# Mutating an antibody Fv against a DUF59 domain-containing protein

Target, an archaeal DUF59 domain-containing protein: MPASGMADRRLDKIRRRVATALSSWNDPHGHGPVTKTGALKGVDVDSNGEVKIAFTPSRPHCPCCLLDLAKMRKTLLQQKRVESVHIEVIGVLESSRWTKVINQ

Starting Fv, numbered sequentially along each chain: VH: EVQLVESGGGLVKPGGSLKLSCTASGFTFSSYHMSWVRQTPEKRLEWVAFINRSGSSAYYPDTVKGRFTISRDNAENTLYLQMSSLKSEDTAIYYCARGRKDTLDYWGLGTTLTVSS VL: DIQMTQSPSSLSASLGGRVTITCKASQDTLGWVAWYQHKPGKGPRLLIHYANKLQPGIPSRFSGSGSGRDYSFSISNLEPEDVATYYCLQTIMGYSFGAGTKLELK

Structure prediction before any mutation:
């Protein structure tokens, strides 16, 4: 069995960096941090620095929400040891199109 | 040393199909996202396909969506671009490029596709 | 889509001189701009990422700056090997390249 103590500490640091960035990311329509608006539906981080987020945008027809998600993804991608970020848009009519555009 | 070598270019008639390959060496291929970028005869650079490190997600601009398919074989260190319904505006030099944090940090030498009747 | 307007389309400068190339984005790119050098018969070479971060192995006479929508790339102490076409790239959302700047020495 590989020793997991170093990997666990690295994963915990990645998780904390991601959580901090998300908790300070405000909804673009004035509803406060995405961690408190219900828009953030899930976060998964692995020890390779791959981050997956499930997200429901507040205004699914607004171009500013699309750009804001792209900016959020890039902000997370800048964090130390974060190697990839995927935002899965869920719960809106155009979820598949949004997911494809944002993760480019 | 990082190397990316494209192959499979050629002359194709409009409506035809062609598959490009890119062989990678000098790095752990499966650890990197990959893209195809083309240079048109007007010397413009255009991104045409992206695939994540595992091959589970792929993205395309509207200009090629539905006609181009990017894929990868991580066991063979090879990236592919399957192109169909080719148009004259697809004429270009096609580069494979390695991605890290959405930056394209190494590119191959390119392979030329000409679509002409 | 985010458009990158690159200027000038071509320029000519003296050995040992300095040149500056600009790109203006149609929207704020938050510094997600890279600069490439491209020589015929070769693949593009990444010089600068995230507006001003020099790639390992790239001489410090290459530099980048800018924020928001306005970005600049400079080469100082021009050498013969700097003859090439230079491109900006935005990566905040998708990939959009500038049209390129062909650099020649006098």
């Amino acid at each position: 069995m590989p020793a997991s103590g170093m990997a666990d500490r690295r994963l915990d640091k990645i998780r904390r960096r991601v959580a901090t960035a998300l908790s300070s990311w405000n909804d673009p329509h004035g509803h406060g941090p995405v961690t408190k608006t219900g828009a953030l539906k899930g976060v998964d981080v692995d020890s390779n620095g791959e981050v997956k987020i499930a997200f429901t945008p507040s205004r699914p027809h607004c171009p500013c929400c699309l750009l804001d998600l792209a900016k959020m993804r890039k902000t997370l991608l800048q964090q130390k040891r974060v190697e990839s970020v995927h935002i899965e848009v869920i719960g809106v009519l155009e979820s598949s199109r949004w997911t494809k555009v944002i993760n480019q | 040393e990082v190397q990316l070598v494209e192959s499979g270019g050629g002359l194709v008639k409009p409506g035809g199909s062609l598959k490009l390959s890119c062989t990678a060496s000098g790095f752990t291929f499966s650890s990197y996202h990959m893209s195809w970028v083309r240079q048109t005869p007007e010397k413009r650079l255009e991104w045409v396909a992206f695939i994540n490190r595992s091959g589970s997600s792929a993205y395309y601009p509207d200009t090629v969506k539905g006609r181009f398919t990017i894929s990868r074989d991580n066991a063979e260190n090879t990236l592919y671009l399957q192109m169909s319904s080719l148009k004259s505006e697809d004429t270009a030099i096609y580069y494979c490029a390695r991605g890290r944090k959405d930056t394209l940090d190494y590119w191959g030498l390119g392979t030329t596709l000409t679509v002409s009747s | 889509d985010i458009q990158m307007t690159q200027s000038p389309s071509s320029l000519s400068a003296s050995l040992g001189g300095r040149v500056t190339i600009t790109c203006k984005a149609s929207q704020d790119t938050l510094g997600w701009v890279a600069w490439y050098q491209h020589k015929p018969g070769k693949g593009p070479r990444l010089l600068i990422h995230y507006a001003n971060k020099l790639q390992p192995g790239i001489p410090s006479r290459f530099s980048g700056s800018g924020s928001g929508r306005d970005y600049s790339f400079s080469i100082s102490n021009l050498e013969p090997e700097d003859v090439a076409t230079y491109y900006c790239l935005q990566t905040i959302m998708g990939y959009s390249f500038g049209a390129g700047t062909k650099l020649e020495l006098k």

Every structure and binding outcome here is computed rather than measured.

## H:p.Asp102Ile and L:p.Met93Ile

On the heavy chain, H:Asp102 forms salt bridges with target Arg73 and Lys74 (target residues carry no prefix). On the light chain, L:Met93 rests against Leu66, Ala70 and Val101. Does isoleucine at both CDR3 positions enhance binding?

Prediction: No, modelled binding is diminished, and the parent stays. No reliable pose emerges; lost charge pairing may contribute, but neither mutation is isolated.

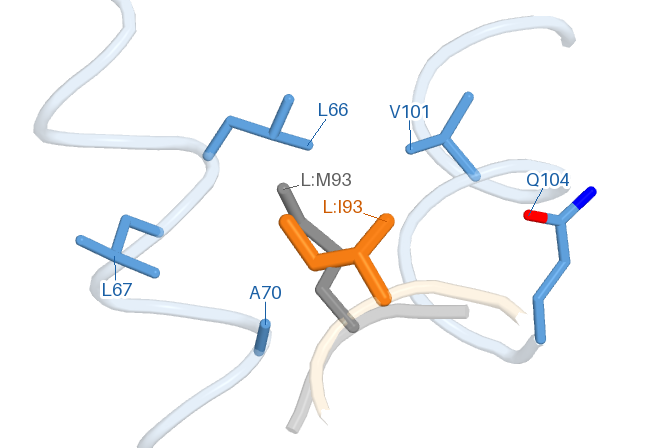
L:p.Met93Ile near Leu66, Ala70 and Val101, with the old side chain gray, the new orange and target residues blue. Throughout, dashed lines are the polar contacts of just the one model drawn; the text goes by what most predictions agree on, which may be fewer bonds.

## H:p.Ser57Arg and L:p.Tyr50Met

In the CDR2 loops, H:Ser57 has no steady partner and L:Tyr50 grazes Gln78. Which binds more strongly, mutant or parent?

Prediction: The mutant is computed to be stronger and becomes the parent. H:Arg57 lies against His86 and hydrogen-bonds to it, perhaps outweighing repulsion from nearby Lys52. L:Met50 still only grazes Gln78.

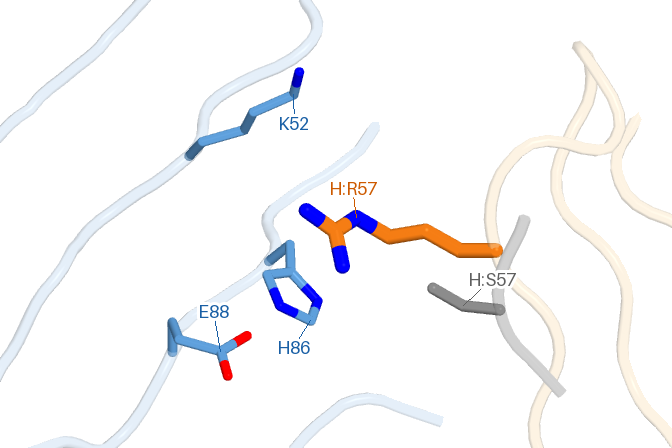
H:p.Ser57Arg with Lys52, His86 and Glu88.

## L:p.Trp32Tyr and L:p.Ile92Asp

L:Trp32 in CDR-L1 contacts Lys74 and Gln78; L:Ile92 in CDR-L3 also meets Lys74. Should this mutant be prioritized?

Prediction: No, expected binding falls sharply. Without a dependable pose, the cost cannot be traced to the smaller ring or the added charge.

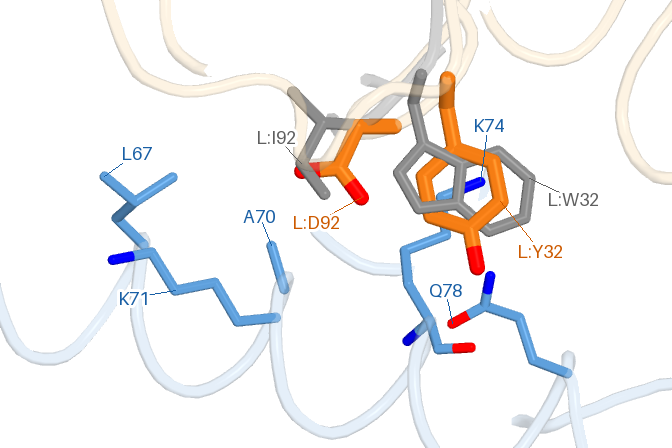
L:p.Trp32Tyr and L:p.Ile92Asp overlaid on the parent's pose, near Ala70, Lys74 and Gln78.

## H:p.Arg53Tyr

H:Arg53 in CDR-H2 forms a salt bridge with Glu50. What happens to binding with tyrosine here?

Prediction: It likely stays put, and the parent is kept. Tyrosine hydrogen-bonds to Asp46 and Glu50 and touches Asn48, while H:Arg57 gains a salt bridge with Glu50. These contacts plausibly compensate.

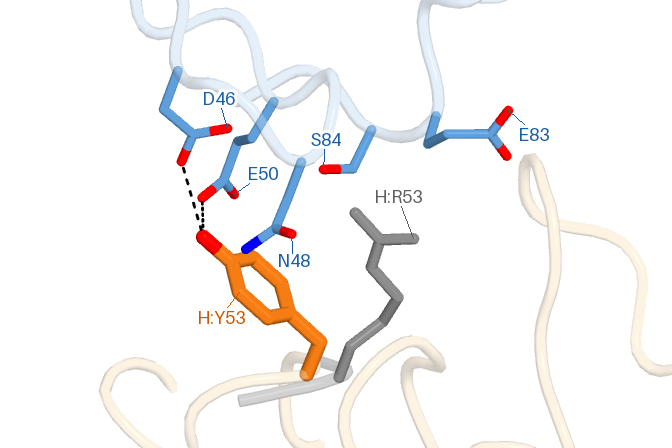
H:p.Arg53Tyr with Asp46, Asn48 and Glu50.

## L:p.Thr91Asn

L:Thr91 in CDR-L3 hydrogen-bonds through its backbone to Lys74. Does the mutant gain or lose affinity?

Prediction: It gains computed affinity, and the mutation is carried forward. The same backbone bond persists, so the contacts leave the gain unexplained.

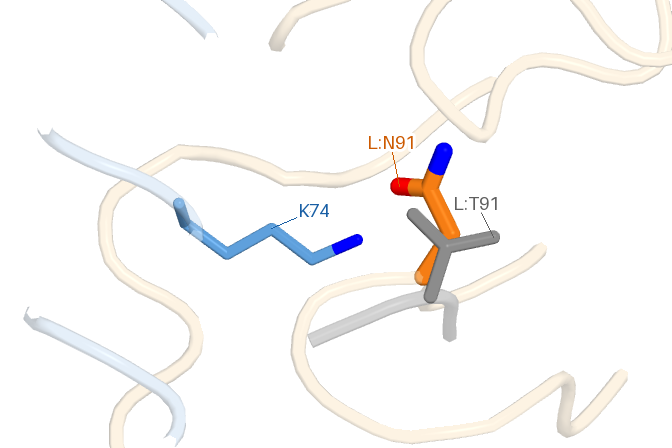
L:p.Thr91Asn beside Lys74.

## L:p.Ile92Asp

L:Ile92 leans on Lys74. Does aspartate alone enhance binding?

Prediction: No, modelled binding is greatly diminished, with no reliable pose. An acid near lysine looks attractive, but this position probably needs nonpolar contact with lysine's hydrocarbon stem, and burying a charge is costly.

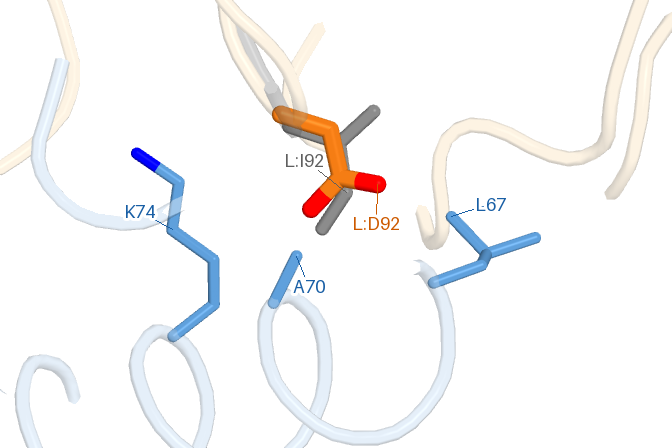
L:p.Ile92Asp overlaid on the parent's pose, near Leu67, Ala70 and Lys74.

## L:p.Met93Leu

L:Met93 touches Ala70 and Val101. Which ranks higher, mutant or parent?

Prediction: Neither; they look equivalent, and methionine stays. Leucine meets Leu66, Val101 and Ile102, apparently trading one hydrophobic fit for another.

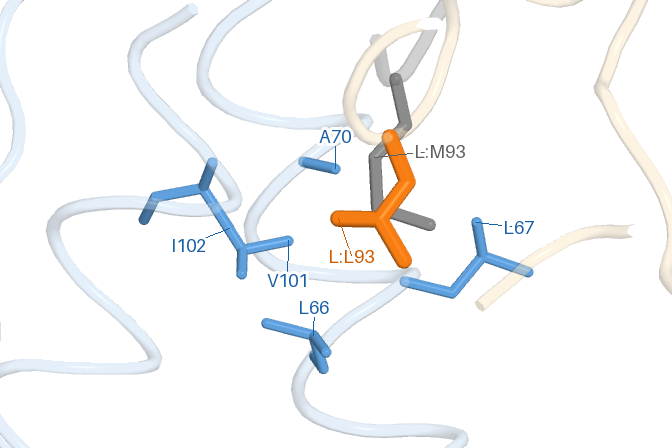
L:p.Met93Leu with Leu66, Ala70, Val101 and Ile102.

## H:p.Asn52Thr

H:Asn52 in CDR-H2 makes no lasting target contact. Is threonine worth prioritizing?

Prediction: Not particularly; expected binding is unchanged. Threonine also finds no partner. Neighbouring H:Arg53 exchanges its Glu50 salt bridge for a hydrogen bond to the Asn48 backbone and contact with Glu83.

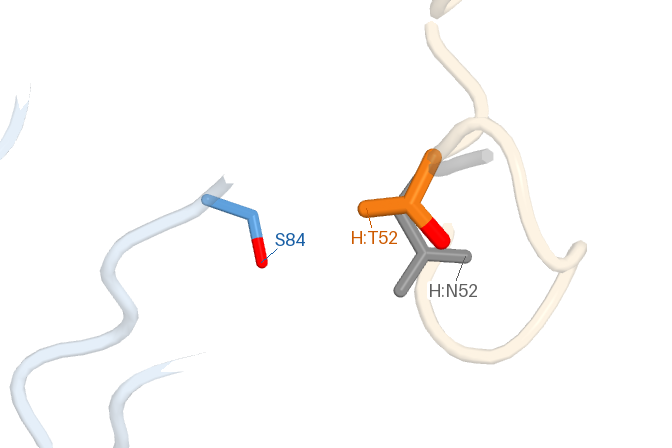
H:p.Asn52Thr near Ser84, with the parent overlaid on the mutant's pose.

## L:p.Ile92Leu and L:p.Met93Leu

L:Ile92 contacts Lys74, and L:Met93 contacts Ala70 and Val101. What do two leucines do to binding?

Prediction: It likely holds steady, and neither is adopted. Those contacts survive and L:Leu92 adds Ala70, suggesting that similar nonpolar side chains can serve here.

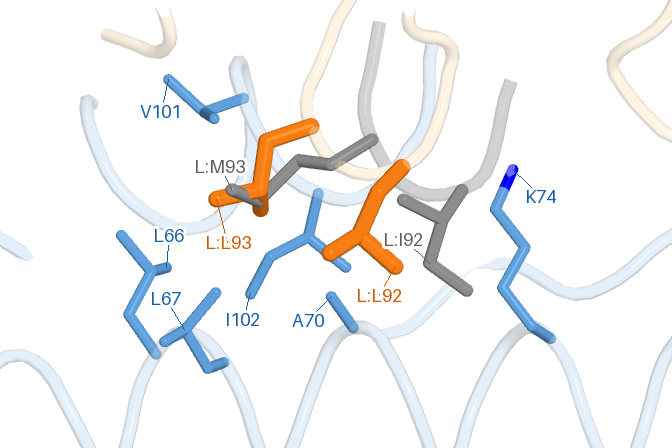
L:p.Ile92Leu and L:p.Met93Leu with Ala70, Lys74 and Val101.

## L:p.Leu30Asn

L:Leu30 in CDR-L1 sits against Lys71. Is affinity gained or lost with asparagine?

Prediction: The mutant gains greatly in modelled affinity and becomes the parent. Asparagine only brushes Lys71, which L:Ile92 now contacts. A polar residue may suit this charged neighbourhood better, though the contacts hardly explain so large a gain.

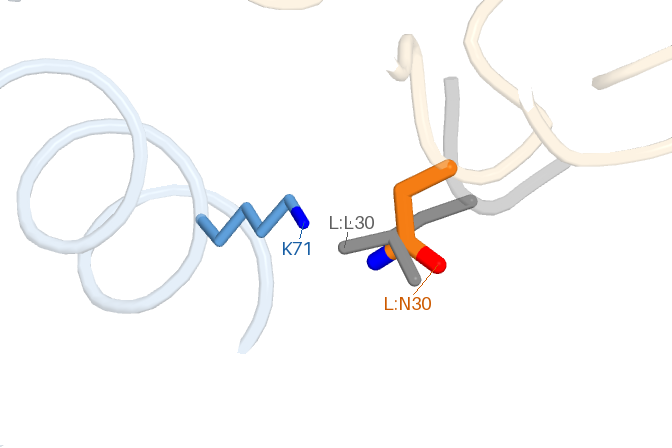
L:p.Leu30Asn beside Lys71.

## H:p.Arg57Tyr

H:Arg57, close to the positive Lys52, touches His86 and hydrogen-bonds to it. Does tyrosine enhance binding?

Prediction: No, computed binding is diminished. Tyrosine still touches His86 but loses the hydrogen bond, which seems to matter more than relieving charge repulsion.

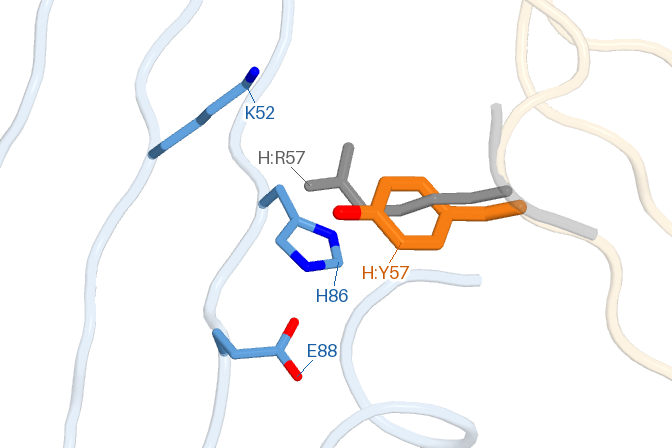
H:p.Arg57Tyr with Lys52, His86 and Glu88.

## L:p.Met50Tyr

L:Met50 skims Gln78. How does restoring tyrosine rank against the parent?

Prediction: They look equivalent, so methionine remains. Tyrosine contacts Gln78 and hydrogen-bonds to it without evident benefit. This points to H:Arg57 as the source of the earlier paired gain.

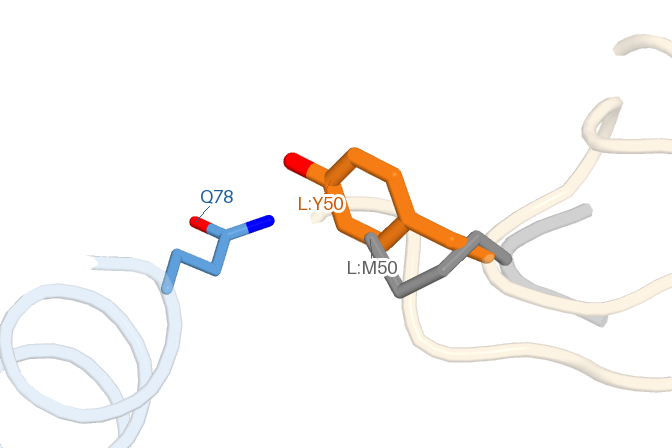
L:p.Met50Tyr beside Gln78.

## H:p.Phe50Gln and L:p.Asn91Trp

H:Phe50 in CDR-H2 rests on Gln104, and the L:Asn91 backbone bonds to Lys74. Does this mutant deserve priority?

Prediction: Not especially; expected binding is unchanged. Glutamine only grazes Asn103 and Gln104. Tryptophan preserves the backbone bond, which may explain why such a different side chain is tolerated.

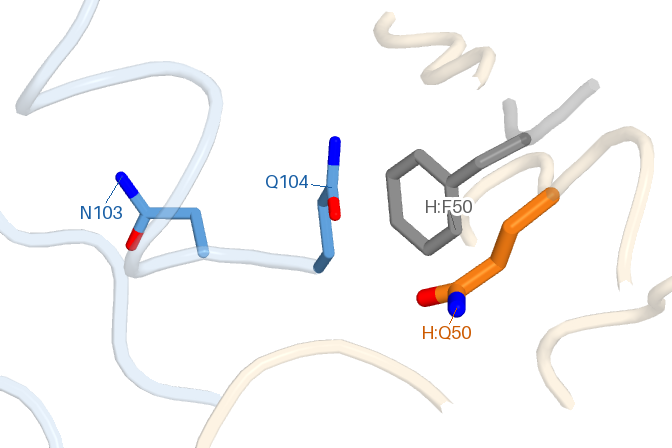
H:p.Phe50Gln with Asn103 and Gln104.

## H:p.Phe50Ile and H:p.Tyr59Phe

Both CDR-H2 residues touch Gln104, and H:Tyr59 also meets Lys100. What happens to binding when both change?

Prediction: It likely stays level, and the parent is retained. Both replacements keep those contacts and H:Phe59 adds Asn103, perhaps helping offset the lost polar links from H:Arg53 to Glu50 and H:Tyr60 to Lys100.

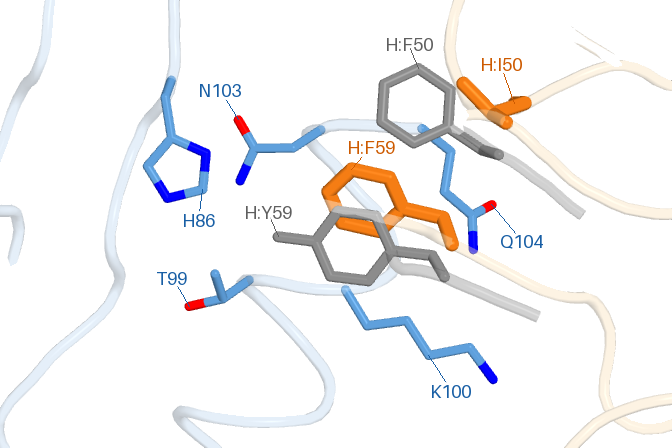
H:p.Phe50Ile and H:p.Tyr59Phe with Lys100, Asn103 and Gln104.

## L:p.Met50Thr and L:p.Gly94Leu

L:Met50 skims Gln78, while L:Gly94 in CDR-L3 scarcely reaches Val101 and Gln104. Does this mutant lose or gain affinity?

Prediction: It gains modelled affinity, and both mutations are kept. L:Thr50 has no steady contact, whereas L:Leu94 nestles against Lys100 and Val101 and forms a backbone-to-backbone hydrogen bond with Val101. That added contact could explain the gain, although neither mutation is tested alone.

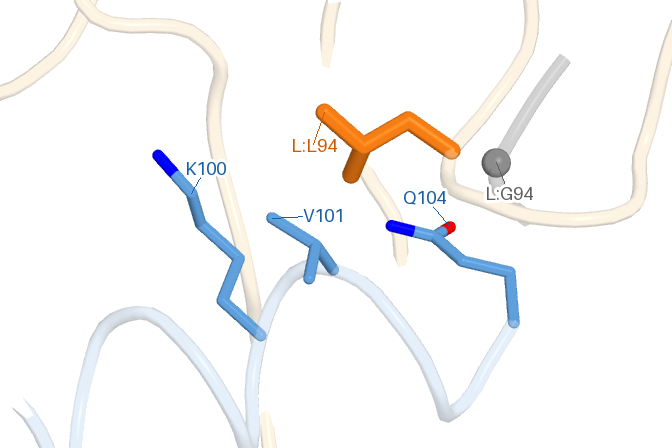
L:p.Gly94Leu with Lys100, Val101 and Gln104.

## H:p.Arg53Gln

H:Arg53 lies against Glu50 in a salt bridge. Is binding enhanced by glutamine?

Prediction: No, computed binding is diminished. Glutamine bonds to the Glu83 backbone instead. Other mutants lose this bridge harmlessly, so the likely problem is inadequate compensation; tyrosine, for example, still reaches Glu50.

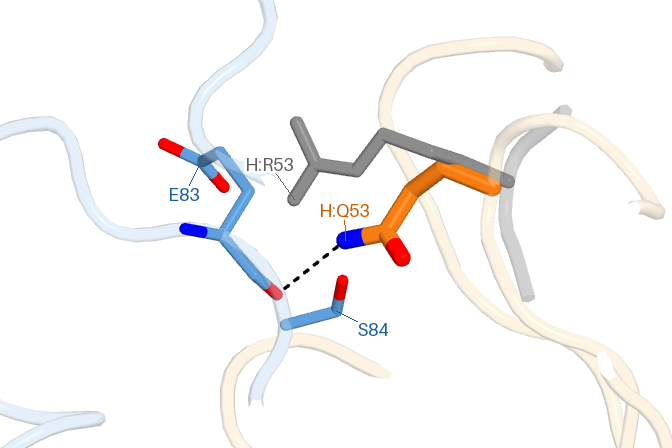
H:p.Arg53Gln near Glu83 and Ser84, with the parent overlaid on the mutant's pose.

## H:p.Asp102Leu and L:p.Trp32Ile

H:Asp102 pairs with Arg73 and Lys74 and touches Leu77 and Gln104; L:Trp32 covers Lys74 and Gln78. Should this mutant be prioritized?

Prediction: No, expected binding falls steeply. Leucine contacts Lys74, Leu77 and Gln78 but cannot form salt bridges, and isoleucine merely brushes Gln78. Lost charge pairing and lost aromatic surface may both contribute.

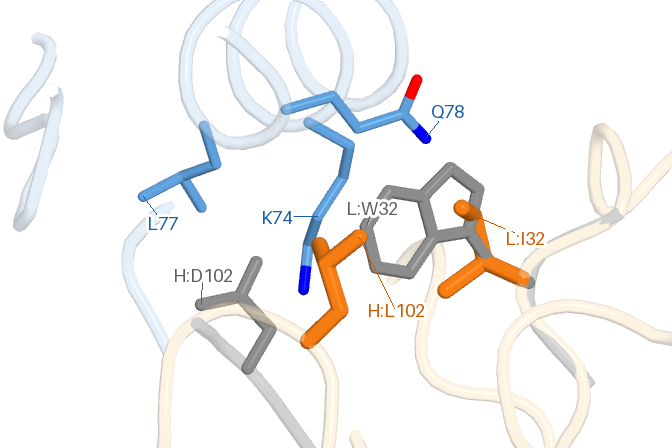
H:p.Asp102Leu and L:p.Trp32Ile near Lys74, Leu77 and Gln78, with the parent overlaid on the mutant's pose.

## The final design and what the predictions favor

The best design carries H:p.Ser57Arg, L:p.Leu30Asn, L:p.Tyr50Thr, L:p.Thr91Asn and L:p.Gly94Leu. It is predicted to bind far better than the starting Fv, with a confidently modelled interface.

Final Fv: VH: EVQLVESGGGLVKPGGSLKLSCTASGFTFSSYHMSWVRQTPEKRLEWVAFINRSGSRAYYPDTVKGRFTISRDNAENTLYLQMSSLKSEDTAIYYCARGRKDTLDYWGLGTTLTVSS VL: DIQMTQSPSSLSASLGGRVTITCKASQDTNGWVAWYQHKPGKGPRLLIHTANKLQPGIPSRFSGSGSGRDYSFSISNLEPEDVATYYCLQNIMLYSFGAGTKLELK

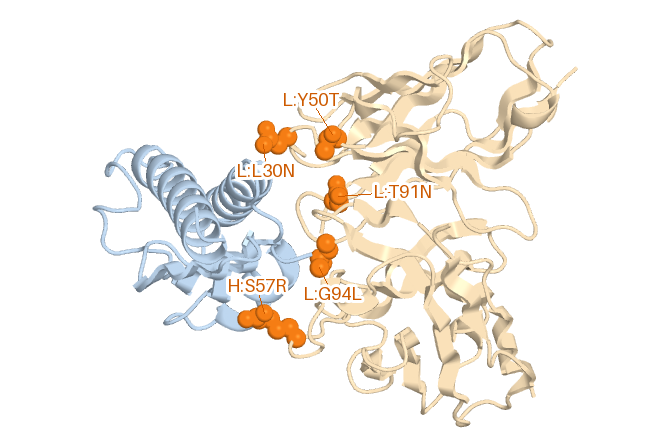
The final complex, with the target pale blue, the binder pale orange and mutated side chains as orange spheres.

Along the target's basic helix, the predictions favor acidic H:Asp102 against Arg73 and Lys74, with aromatic L:Trp32 alongside, although these two are only tested in double mutants. They also favor asparagine over leucine at L:30 near Lys71, and over threonine at L:91.

The patch around Leu66, Ala70 and Val101 suits nonpolar CDR-L3 residues: isoleucine or leucine at L:92, methionine or leucine at L:93, and probably leucine at L:94. On the target's strands, long hydrogen-bonding side chains are favored: H:Arg57 for His86, and arginine or tyrosine at H:53 for Glu50. Positions H:50, H:52, H:59 and L:50 tolerate the replacements tried.

The predictions argue against aspartate at L:92, glutamine at H:53, tyrosine at H:57, and combinations that remove the H:Asp102 charge or shrink L:Trp32.